# Editing a nanobody against ribosomal protein bS20

The target is the bacterial small ribosomal subunit protein bS20: MDRHAQQFKRERQDKKRRERNIAAMSKLRSAVKNVLASSKQDEAEKLYKDAVSIIDKAAGKGLIKKNTAARRKSRITRHLNSLA

The starting binder is a 125-residue nanobody: QVQLVESGGGSVQAGGSLRLSCAASGSTSRLRVMGWFRQAPGKEREGVAALLTGAGTTYYANSVKGRFTVSLDNAKNTVYLQMNSLKPEDTALYYCAAVVRVVLDGYLEGNYQYWGQGTQVTVSA

Here is the predicted structure of the unmutated complex.
Amino acid sequence: MDRHAQQFKRERQDKKRRERNIAAMSKLRSAVKNVLASSKQDEAEKLYKDAVSIIDKAAGKGLIKKNTAARRKSRITRHLNSLA
Amino acid sequence: QVQLVESGGGSVQAGGSLRLSCAASGSTSRLRVMGWFRQAPGKEREGVAALLTGAGTTYYANSVKGRFTVSLDNAKNTVYLQMNSLKPEDTALYYCAAVVRVVLDGYLEGNYQYWGQGTQVTVSA
Repeated sequence: MDRHAQQFKRERQDKKRRERNIAAMSKLRSAVKNVLASSKQDEAEKLYKDAVSIIDKAAGKGLIKKNTAARRKSRITRHLNSLA
Repeated sequence: QVQLVESGGGSVQAGGSLRLSCAASGSTSRLRVMGWFRQAPGKEREGVAALLTGAGTTYYANSVKGRFTVSLDNAKNTVYLQMNSLKPEDTALYYCAAVVRVVLDGYLEGNYQYWGQGTQVTVSA
């Protein structure tokens, strides 16, 4: 087996993984931003559920640490409570 | 100053359905989350479902997803738990709970301020 072909394949897979992680972090930041930008309680609740799901999935994959996930969820939870 | 009263419990054969009701009275306008919990004999009480009162956004424990539906009737201040495809492991005392703030984990009983007395659900094989 060609060592250079194996190394090249590994480098392609690493690049794809980094690109997926970048997209996942962008999605997470957008979900949090959308909650924080919302001012209507009904809209905010739906955005909140989506954001919590995205944050939890990211933490489960190791994309963010558990403490980071907790801080993000706490911030959007406080936002929902401020709309009451 | 909020009172919760559950009803609709009973005995049913596996595969059957039951609908639980939780009527809320008192200072109910400030309630932000209503949830259902259950406690089987010899086990700790666990969260089953939760609902945000603004838009009626719902959350379910994995063990009941697709079988249970939580809903809210704002006019009657009543939350429902429709339980379909019941299994013997669903046998438990079911509690309604409520709190005046959105909580990070709607399945943690310590986050809830108000509790009903519970209604028994028994599912036979």

The site is largely helical. The binder's CDR2 loop faces a charged stretch of the target containing Asp42, Glu45, Lys46 and Lys49, while CDR3 reaches target Tyr48, Lys73, Leu80 and Asn81. Numbering runs sequentially along each chain rather than following an antibody scheme, and all edits are in the binder. Every structure and every effect on binding here is computed, not measured.

## 1. p.Arg32Trp + p.Thr53Asn

Binder Arg32, in CDR1, grazes target Gln41, Leu80, Asn81 and Ala84, and binder Thr53, in CDR2, brushes target Glu45. Does p.Arg32Trp + p.Thr53Asn weaken the predicted interaction?

Yes, it does. The variant cannot be placed reliably on the target, and such faint original contacts do not explain why.

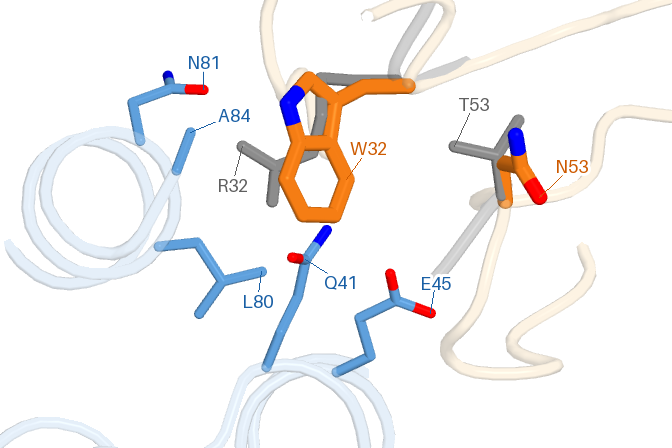
Close-up of p.Arg32Trp + p.Thr53Asn laid onto the earlier pose, with old side chains gray, new ones orange, and target Gln41, Glu45, Leu80 and Asn81 blue. Throughout, dashed lines are the polar contacts of just the one model drawn; only those that persist from model to model count as bonds in the text.

## 2. p.Gly56Asn + p.Thr57Tyr

In CDR2, Gly56 skims target Glu45, while Thr57 hydrogen-bonds to it and rests against target Lys49. Would p.Gly56Asn + p.Thr57Tyr be a gain or a loss for modelled binding?

A loss, with no dependable pose. The loop may miss the threonine's hydrogen bond or the glycine's flexibility.

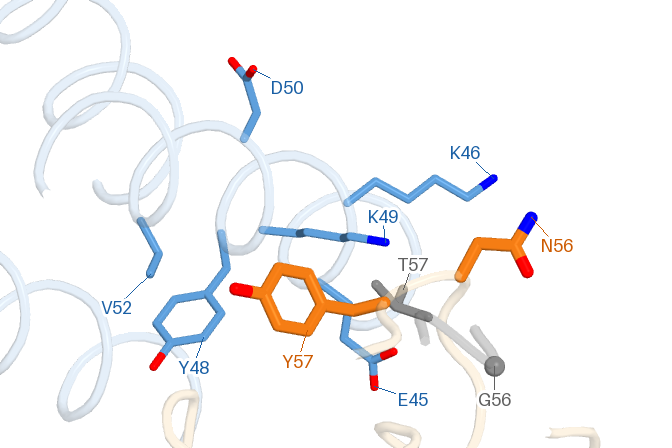
The p.Gly56Asn + p.Thr57Tyr edits overlaid on the earlier pose, near target Glu45 and Lys49.

## 3. p.Leu52Lys + p.Thr57Gln

Leu52, in CDR2, lies against target Glu45, the hydrogen-bond partner of binder Thr57. Is the p.Leu52Lys + p.Thr57Gln variant predicted to bind more tightly than the starting design?

No; predicted binding is weaker, and the new contacts are uncertain. Lysine can pair with glutamate, but these longer side chains may fit the space poorly.

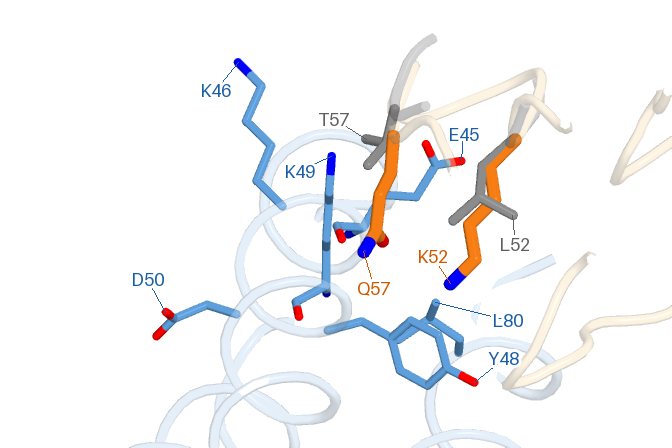
The p.Leu52Lys + p.Thr57Gln edits on the earlier pose, with target Glu45, Tyr48 and Lys49.

## 4. p.Thr58Ile + p.Val102Glu

Thr58, in CDR2, makes a backbone hydrogen bond to target Lys49. Val102, in CDR3, makes one to target Asn81 and nestles against target Tyr48 and Leu80. Is computed binding enhanced by p.Thr58Ile + p.Val102Glu?

No, it is diminished, and no clear arrangement emerges. A charge beside that hydrophobic pair could be costly, although either edit may be responsible.

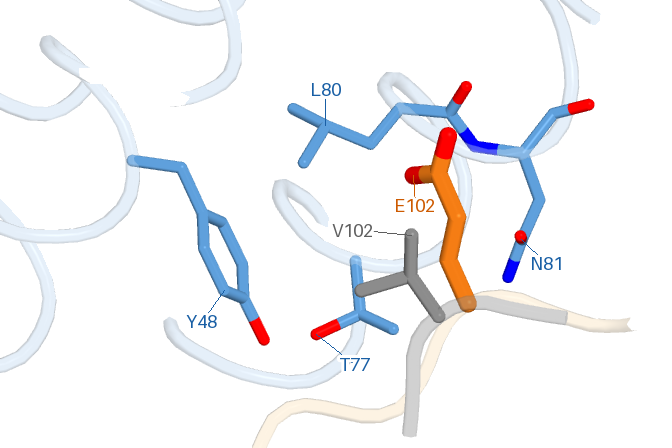
The p.Val102Glu edit on the earlier pose, beside target Tyr48, Leu80 and Asn81.

## 5. p.Arg101Leu

Arg101, in CDR3, only just reaches target Asn81. Does p.Arg101Leu weaken the modelled interaction?

Yes, it weakens it, leaving the binder's placement uncertain. So marginal a contact does not account for the result.

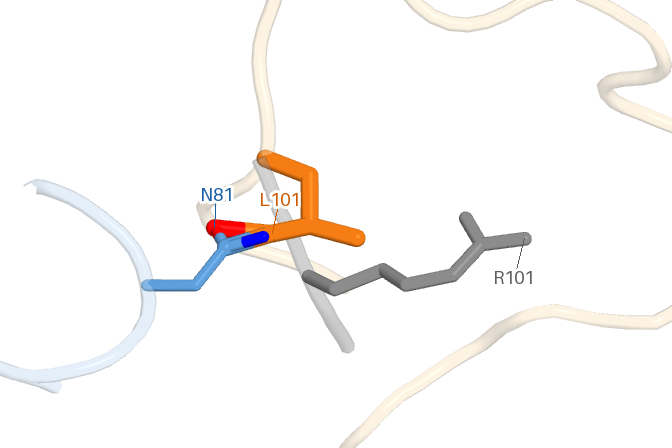
The p.Arg101Leu edit beside target Asn81.

## 6. p.Arg101Trp

The same binder arginine, at the edge of target Asn81, now becomes a large aromatic residue. Would p.Arg101Trp be a predicted gain or loss?

A loss, again without a trustworthy pose. Since both hydrophobic replacements fare worse, the arginine may help shape CDR3 or supply a useful charge.

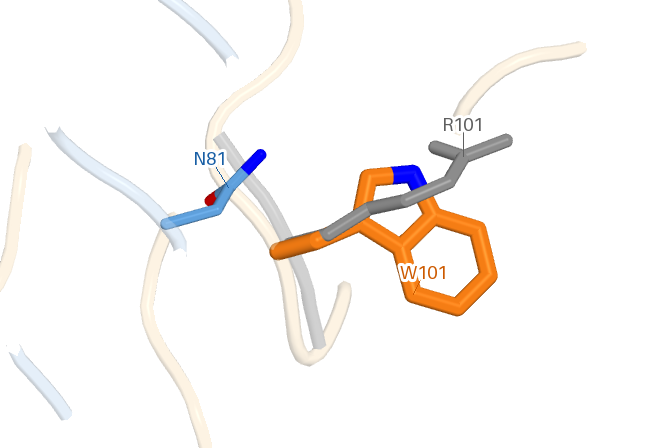
The p.Arg101Trp edit beside target Asn81.

## 7. p.Ala55Asp

Ala55, in CDR2, sits against target Asp42, Glu45 and Lys46, with a backbone hydrogen bond to that glutamate. Is the p.Ala55Asp variant expected to bind more tightly than the starting design?

No; it is expected to bind more weakly. Its contacts cannot be assigned, but repulsion between the new carboxylate and the two target acids is a likely cause.

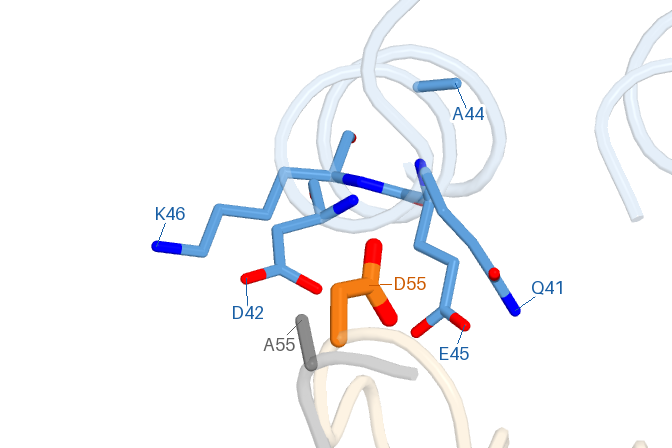
The p.Ala55Asp edit overlaid on the earlier pose, among target Asp42, Glu45 and Lys46.

## 8. p.Arg32Asn + p.Thr57Glu

Binder Arg32 has only glancing contacts, whereas binder Thr57 bonds to target Glu45 and touches target Lys49. Is predicted binding enhanced by p.Arg32Asn + p.Thr57Glu?

No, it is diminished, and the complex is poorly defined. Removing a positive charge and adding a negative one probably suits the surroundings of target Glu45 badly.

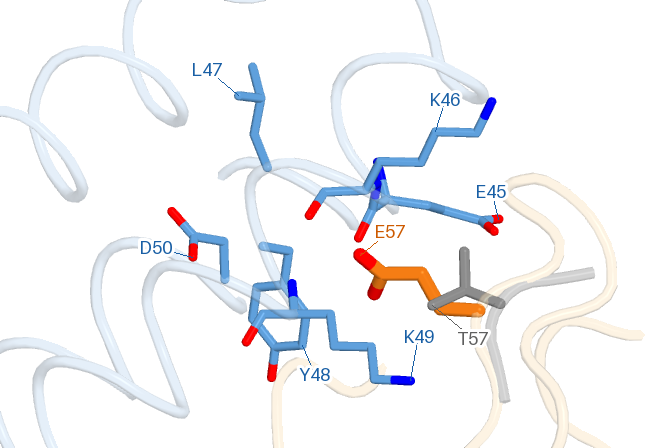
The p.Thr57Glu edit on the earlier pose, near target Glu45, Lys46 and Lys49.

## 9. p.Leu52Arg + p.Gly54Ser

Binder Leu52 leans on target Glu45, and Gly54, also in CDR2, makes a backbone hydrogen bond to it. Does p.Leu52Arg + p.Gly54Ser weaken the computed interaction?

Yes, and no reliable geometry results. Both variants with a positive residue at binder position 52 have lost ground, suggesting that leucine fits better, though each carries a second edit.

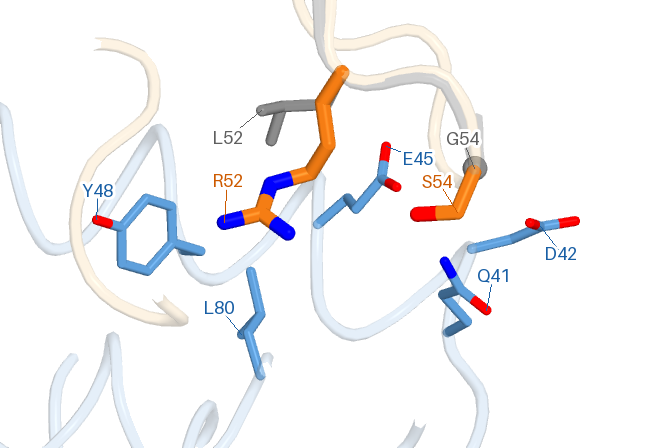
The p.Leu52Arg + p.Gly54Ser edits on the earlier pose, with target Asp42, Glu45 and Tyr48.

## 10. p.Thr53Asn + p.Val102Ala

Binder Thr53 lightly contacts target Glu45, and binder Val102 covers target Tyr48 and Leu80. Would p.Thr53Asn + p.Val102Ala be a gain or a loss for predicted binding?

A loss, so the starting design remains the best design so far. The pose is unresolved; alanine may cover too little hydrophobic surface, or the asparagine may disturb CDR2.

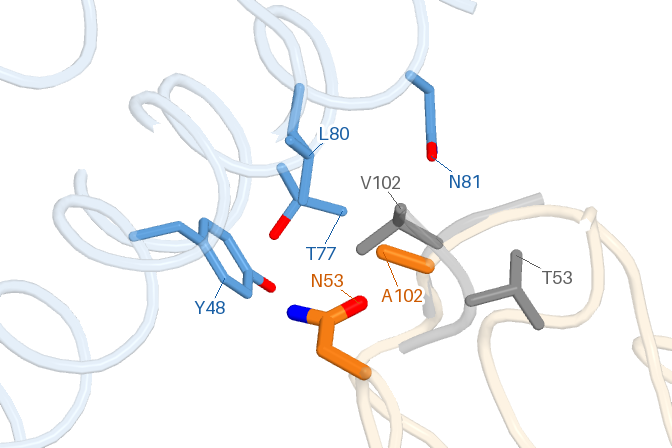
The p.Thr53Asn + p.Val102Ala edits, with target Tyr48, Leu80 and Asn81.

## 11. p.Gly54Lys

Binder Gly54 has no side chain and meets target Glu45 through a backbone hydrogen bond. Is the p.Gly54Lys variant predicted to bind more tightly than the best design so far?

Yes, predicted binding is tighter, and the edit is carried forward. The lysine keeps the backbone bond and lies along target Gln41, Asp42 and Glu45, where its length and positive charge plausibly complement the acidic surface. Elsewhere, binder Arg32 gains a salt bridge to target Glu45, while binder Thr57 loses its hydrogen bond to that residue.

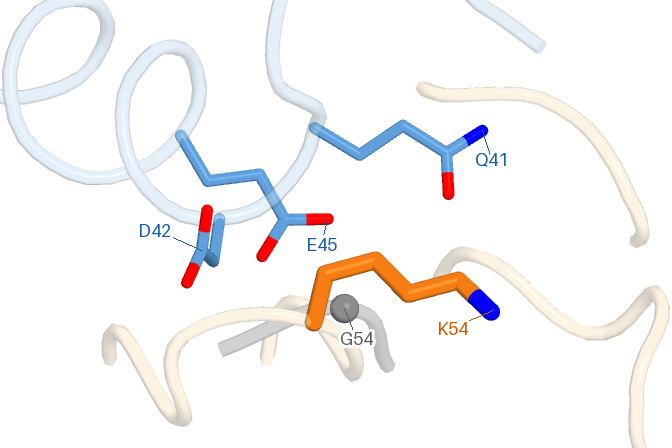
The p.Gly54Lys edit with target Gln41, Asp42 and Glu45.

## 12. p.Arg101Glu + p.Leu104Phe

In the updated design, binder Arg101 rests on target Asn81, and Leu104, also in CDR3, contacts target Val52 and Lys73. Is modelled binding enhanced by p.Arg101Glu + p.Leu104Phe?

No, it is greatly diminished, with no credible pose. Earlier losses at binder position 101 make the charge reversal the likelier cause, but this step does not isolate it.

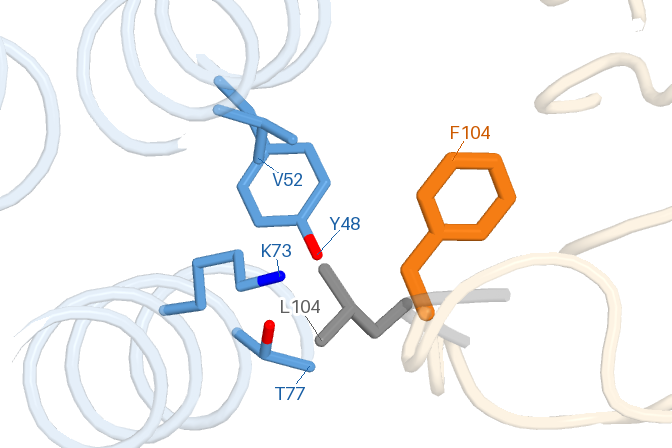
The p.Leu104Phe edit among target Tyr48, Val52, Lys73 and Thr77.

## 13. p.Arg32Thr

Binder Arg32 now forms a salt bridge with target Glu45 and a hydrogen bond to the backbone of target Leu80. Does p.Arg32Thr weaken the predicted interaction?

Yes, severely, and the binder's position becomes unclear. Threonine is short and neutral, so it probably cannot replace either link.

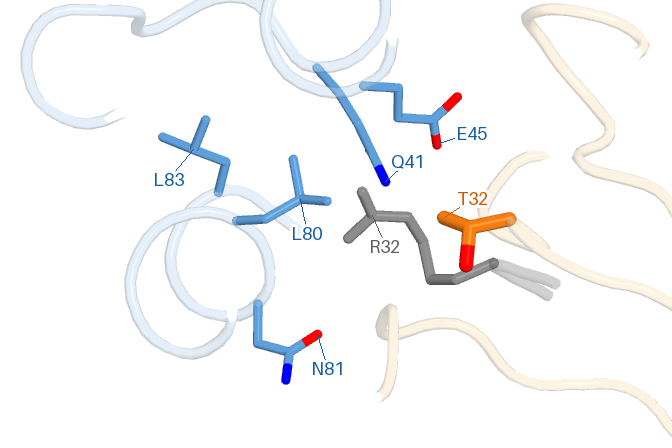
The p.Arg32Thr edit with target Gln41, Glu45 and Leu80.

## 14. p.Lys54Glu + p.Thr58Ile

Binder Lys54 spans target Gln41, Asp42 and Glu45, and binder Thr58 has its backbone bond to target Lys49. Would p.Lys54Glu + p.Thr58Ile be a computed gain or loss?

A large loss, leaving no contacts that can be trusted. The acidic patch likely repels glutamate, although the isoleucine may contribute too.

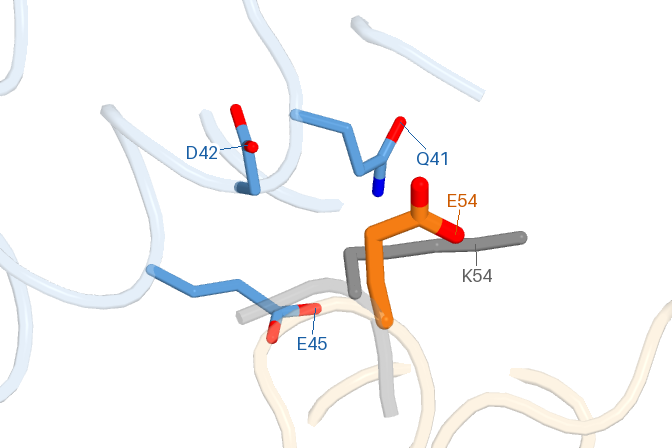
The p.Lys54Glu edit with target Gln41, Asp42 and Glu45.

## 15. p.Lys54Ser

Here the binder's lysine alone changes, putting a small, neutral residue by target Gln41, Asp42 and Glu45. Is the p.Lys54Ser variant expected to bind more tightly than the best design so far?

No; predicted binding is far weaker, and the pose is uncertain. Serine brings no repelling charge, which suggests that lysine's reach, charge or both actively help.

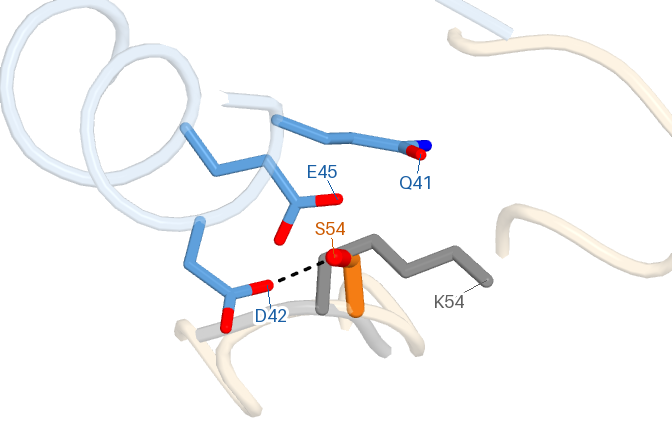
The p.Lys54Ser edit with target Gln41, Asp42 and Glu45.

## 16. p.Ala55Ser + p.Val102Tyr

Binder Ala55 touches target Asp42 and Lys46, and binder Val102 touches target Tyr48 and Leu80. They make backbone hydrogen bonds to target Glu45 and Asn81, respectively. Is predicted binding enhanced by p.Ala55Ser + p.Val102Tyr?

Yes, greatly, and both edits are kept. The backbone bonds persist, and each new residue adds a hydrogen bond to target Glu45. The serine fits against target Asp42, Glu45 and Lys46, and the tyrosine against target Glu45, Leu80 and Asn81. Binder Arg32 loses its salt bridge.

Hydroxyl groups are good donors to a carboxylate, so holding one glutamate from both CDR2 and CDR3 may explain the gain. Neither edit can be credited separately.

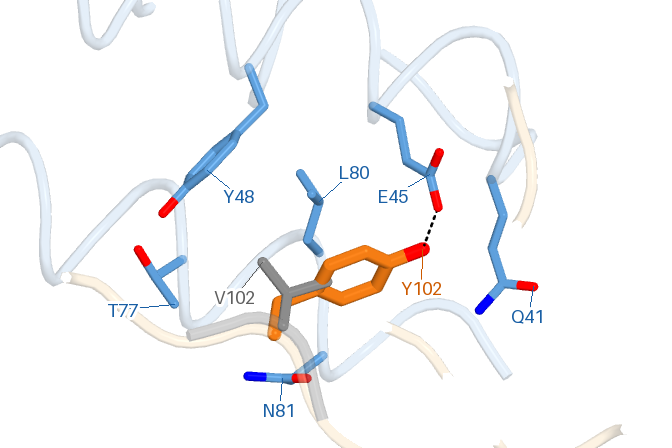
The p.Val102Tyr edit among target Glu45, Tyr48, Leu80 and Asn81.

## 17. p.Thr58Gln + p.Gly106Val

Binder Thr58 still has its backbone bond to target Lys49, while Gly106, in CDR3, has no consistent contact with the target. Does p.Thr58Gln + p.Gly106Val weaken the modelled interaction?

No, the modelled interaction tightens, and both edits are carried forward. The glutamine retains the backbone bond, the valine makes no lasting target contact, and binder Leu104 regains its contact with target Val52. The edited residues' own contacts do not explain the gain; a shift in loop shape or stiffness is one possibility.

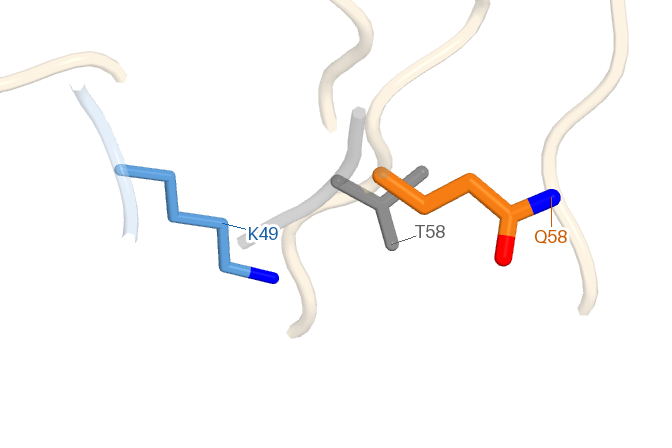
The p.Thr58Gln edit beside target Lys49.

## 18. p.Leu104Trp

Binder Leu104 sits against target Val52 and Lys73. Would p.Leu104Trp be a gain or a loss for predicted binding?

Neither one: the result is about the same, and leucine stays. Tryptophan keeps both contacts and reaches target Ser74, and both it and binder Val103 gain backbone hydrogen bonds to target Tyr48. There seems to be room for a large ring, but extra contacts need not bring a net benefit.

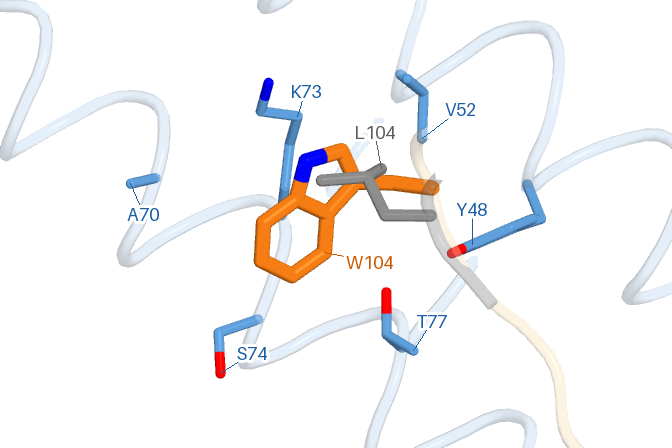
The p.Leu104Trp edit with target Tyr48, Val52, Lys73 and Ser74.

## The resulting design and what the target wants

The best design overall comes from step 17 and carries p.Gly54Lys + p.Ala55Ser + p.Thr58Gln + p.Val102Tyr + p.Gly106Val. It is predicted to bind far better than the starting design, with a confidently modelled interface.

Its sequence is: QVQLVESGGGSVQAGGSLRLSCAASGSTSRLRVMGWFRQAPGKEREGVAALLTKSGTQYYANSVKGRFTVSLDNAKNTVYLQMNSLKPEDTALYYCAAVVRYVLDVYLEGNYQYWGQGTQVTVSA

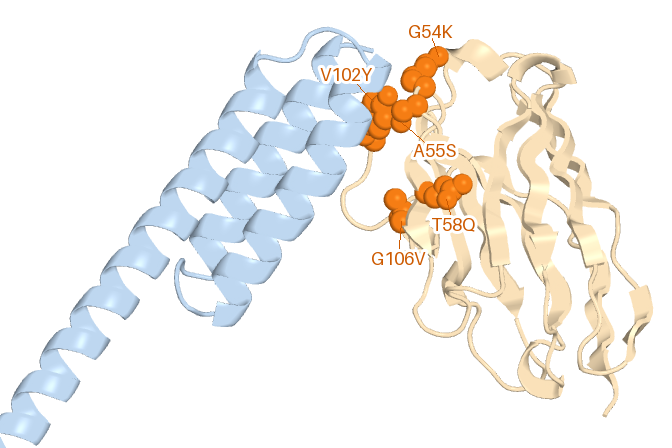
The whole final complex, with the target pale blue, the binder pale orange and the side chains that differ from the start as orange spheres.

The predictions favor a binder that surrounds target Glu45. The clearest preference is for a long, positive lysine at binder position 54, across the acidic patch. Hydroxyl donors at binder positions 55 and 102 are favored as a pair: a small serine, and a tyrosine that also covers target Leu80 and Asn81. Binder Leu52 adds nonpolar contact with the same glutamate.

Around this center, binder Thr57, Gln58 and Tyr59 hold target Lys49, with the glutamine favored jointly with binder Val106. At binder position 104, leucine and tryptophan serve about equally against target Val52 and Lys73.

The predictions disfavor aspartate at binder position 55, shortening Lys54, and replacing Arg101 or Arg32, although neither arginine is among the final design's main contacts. Evidence from paired edits, which is less certain, also argues against acids at binder positions 54, 57 and 102, positive residues at 52, and alanine at 102.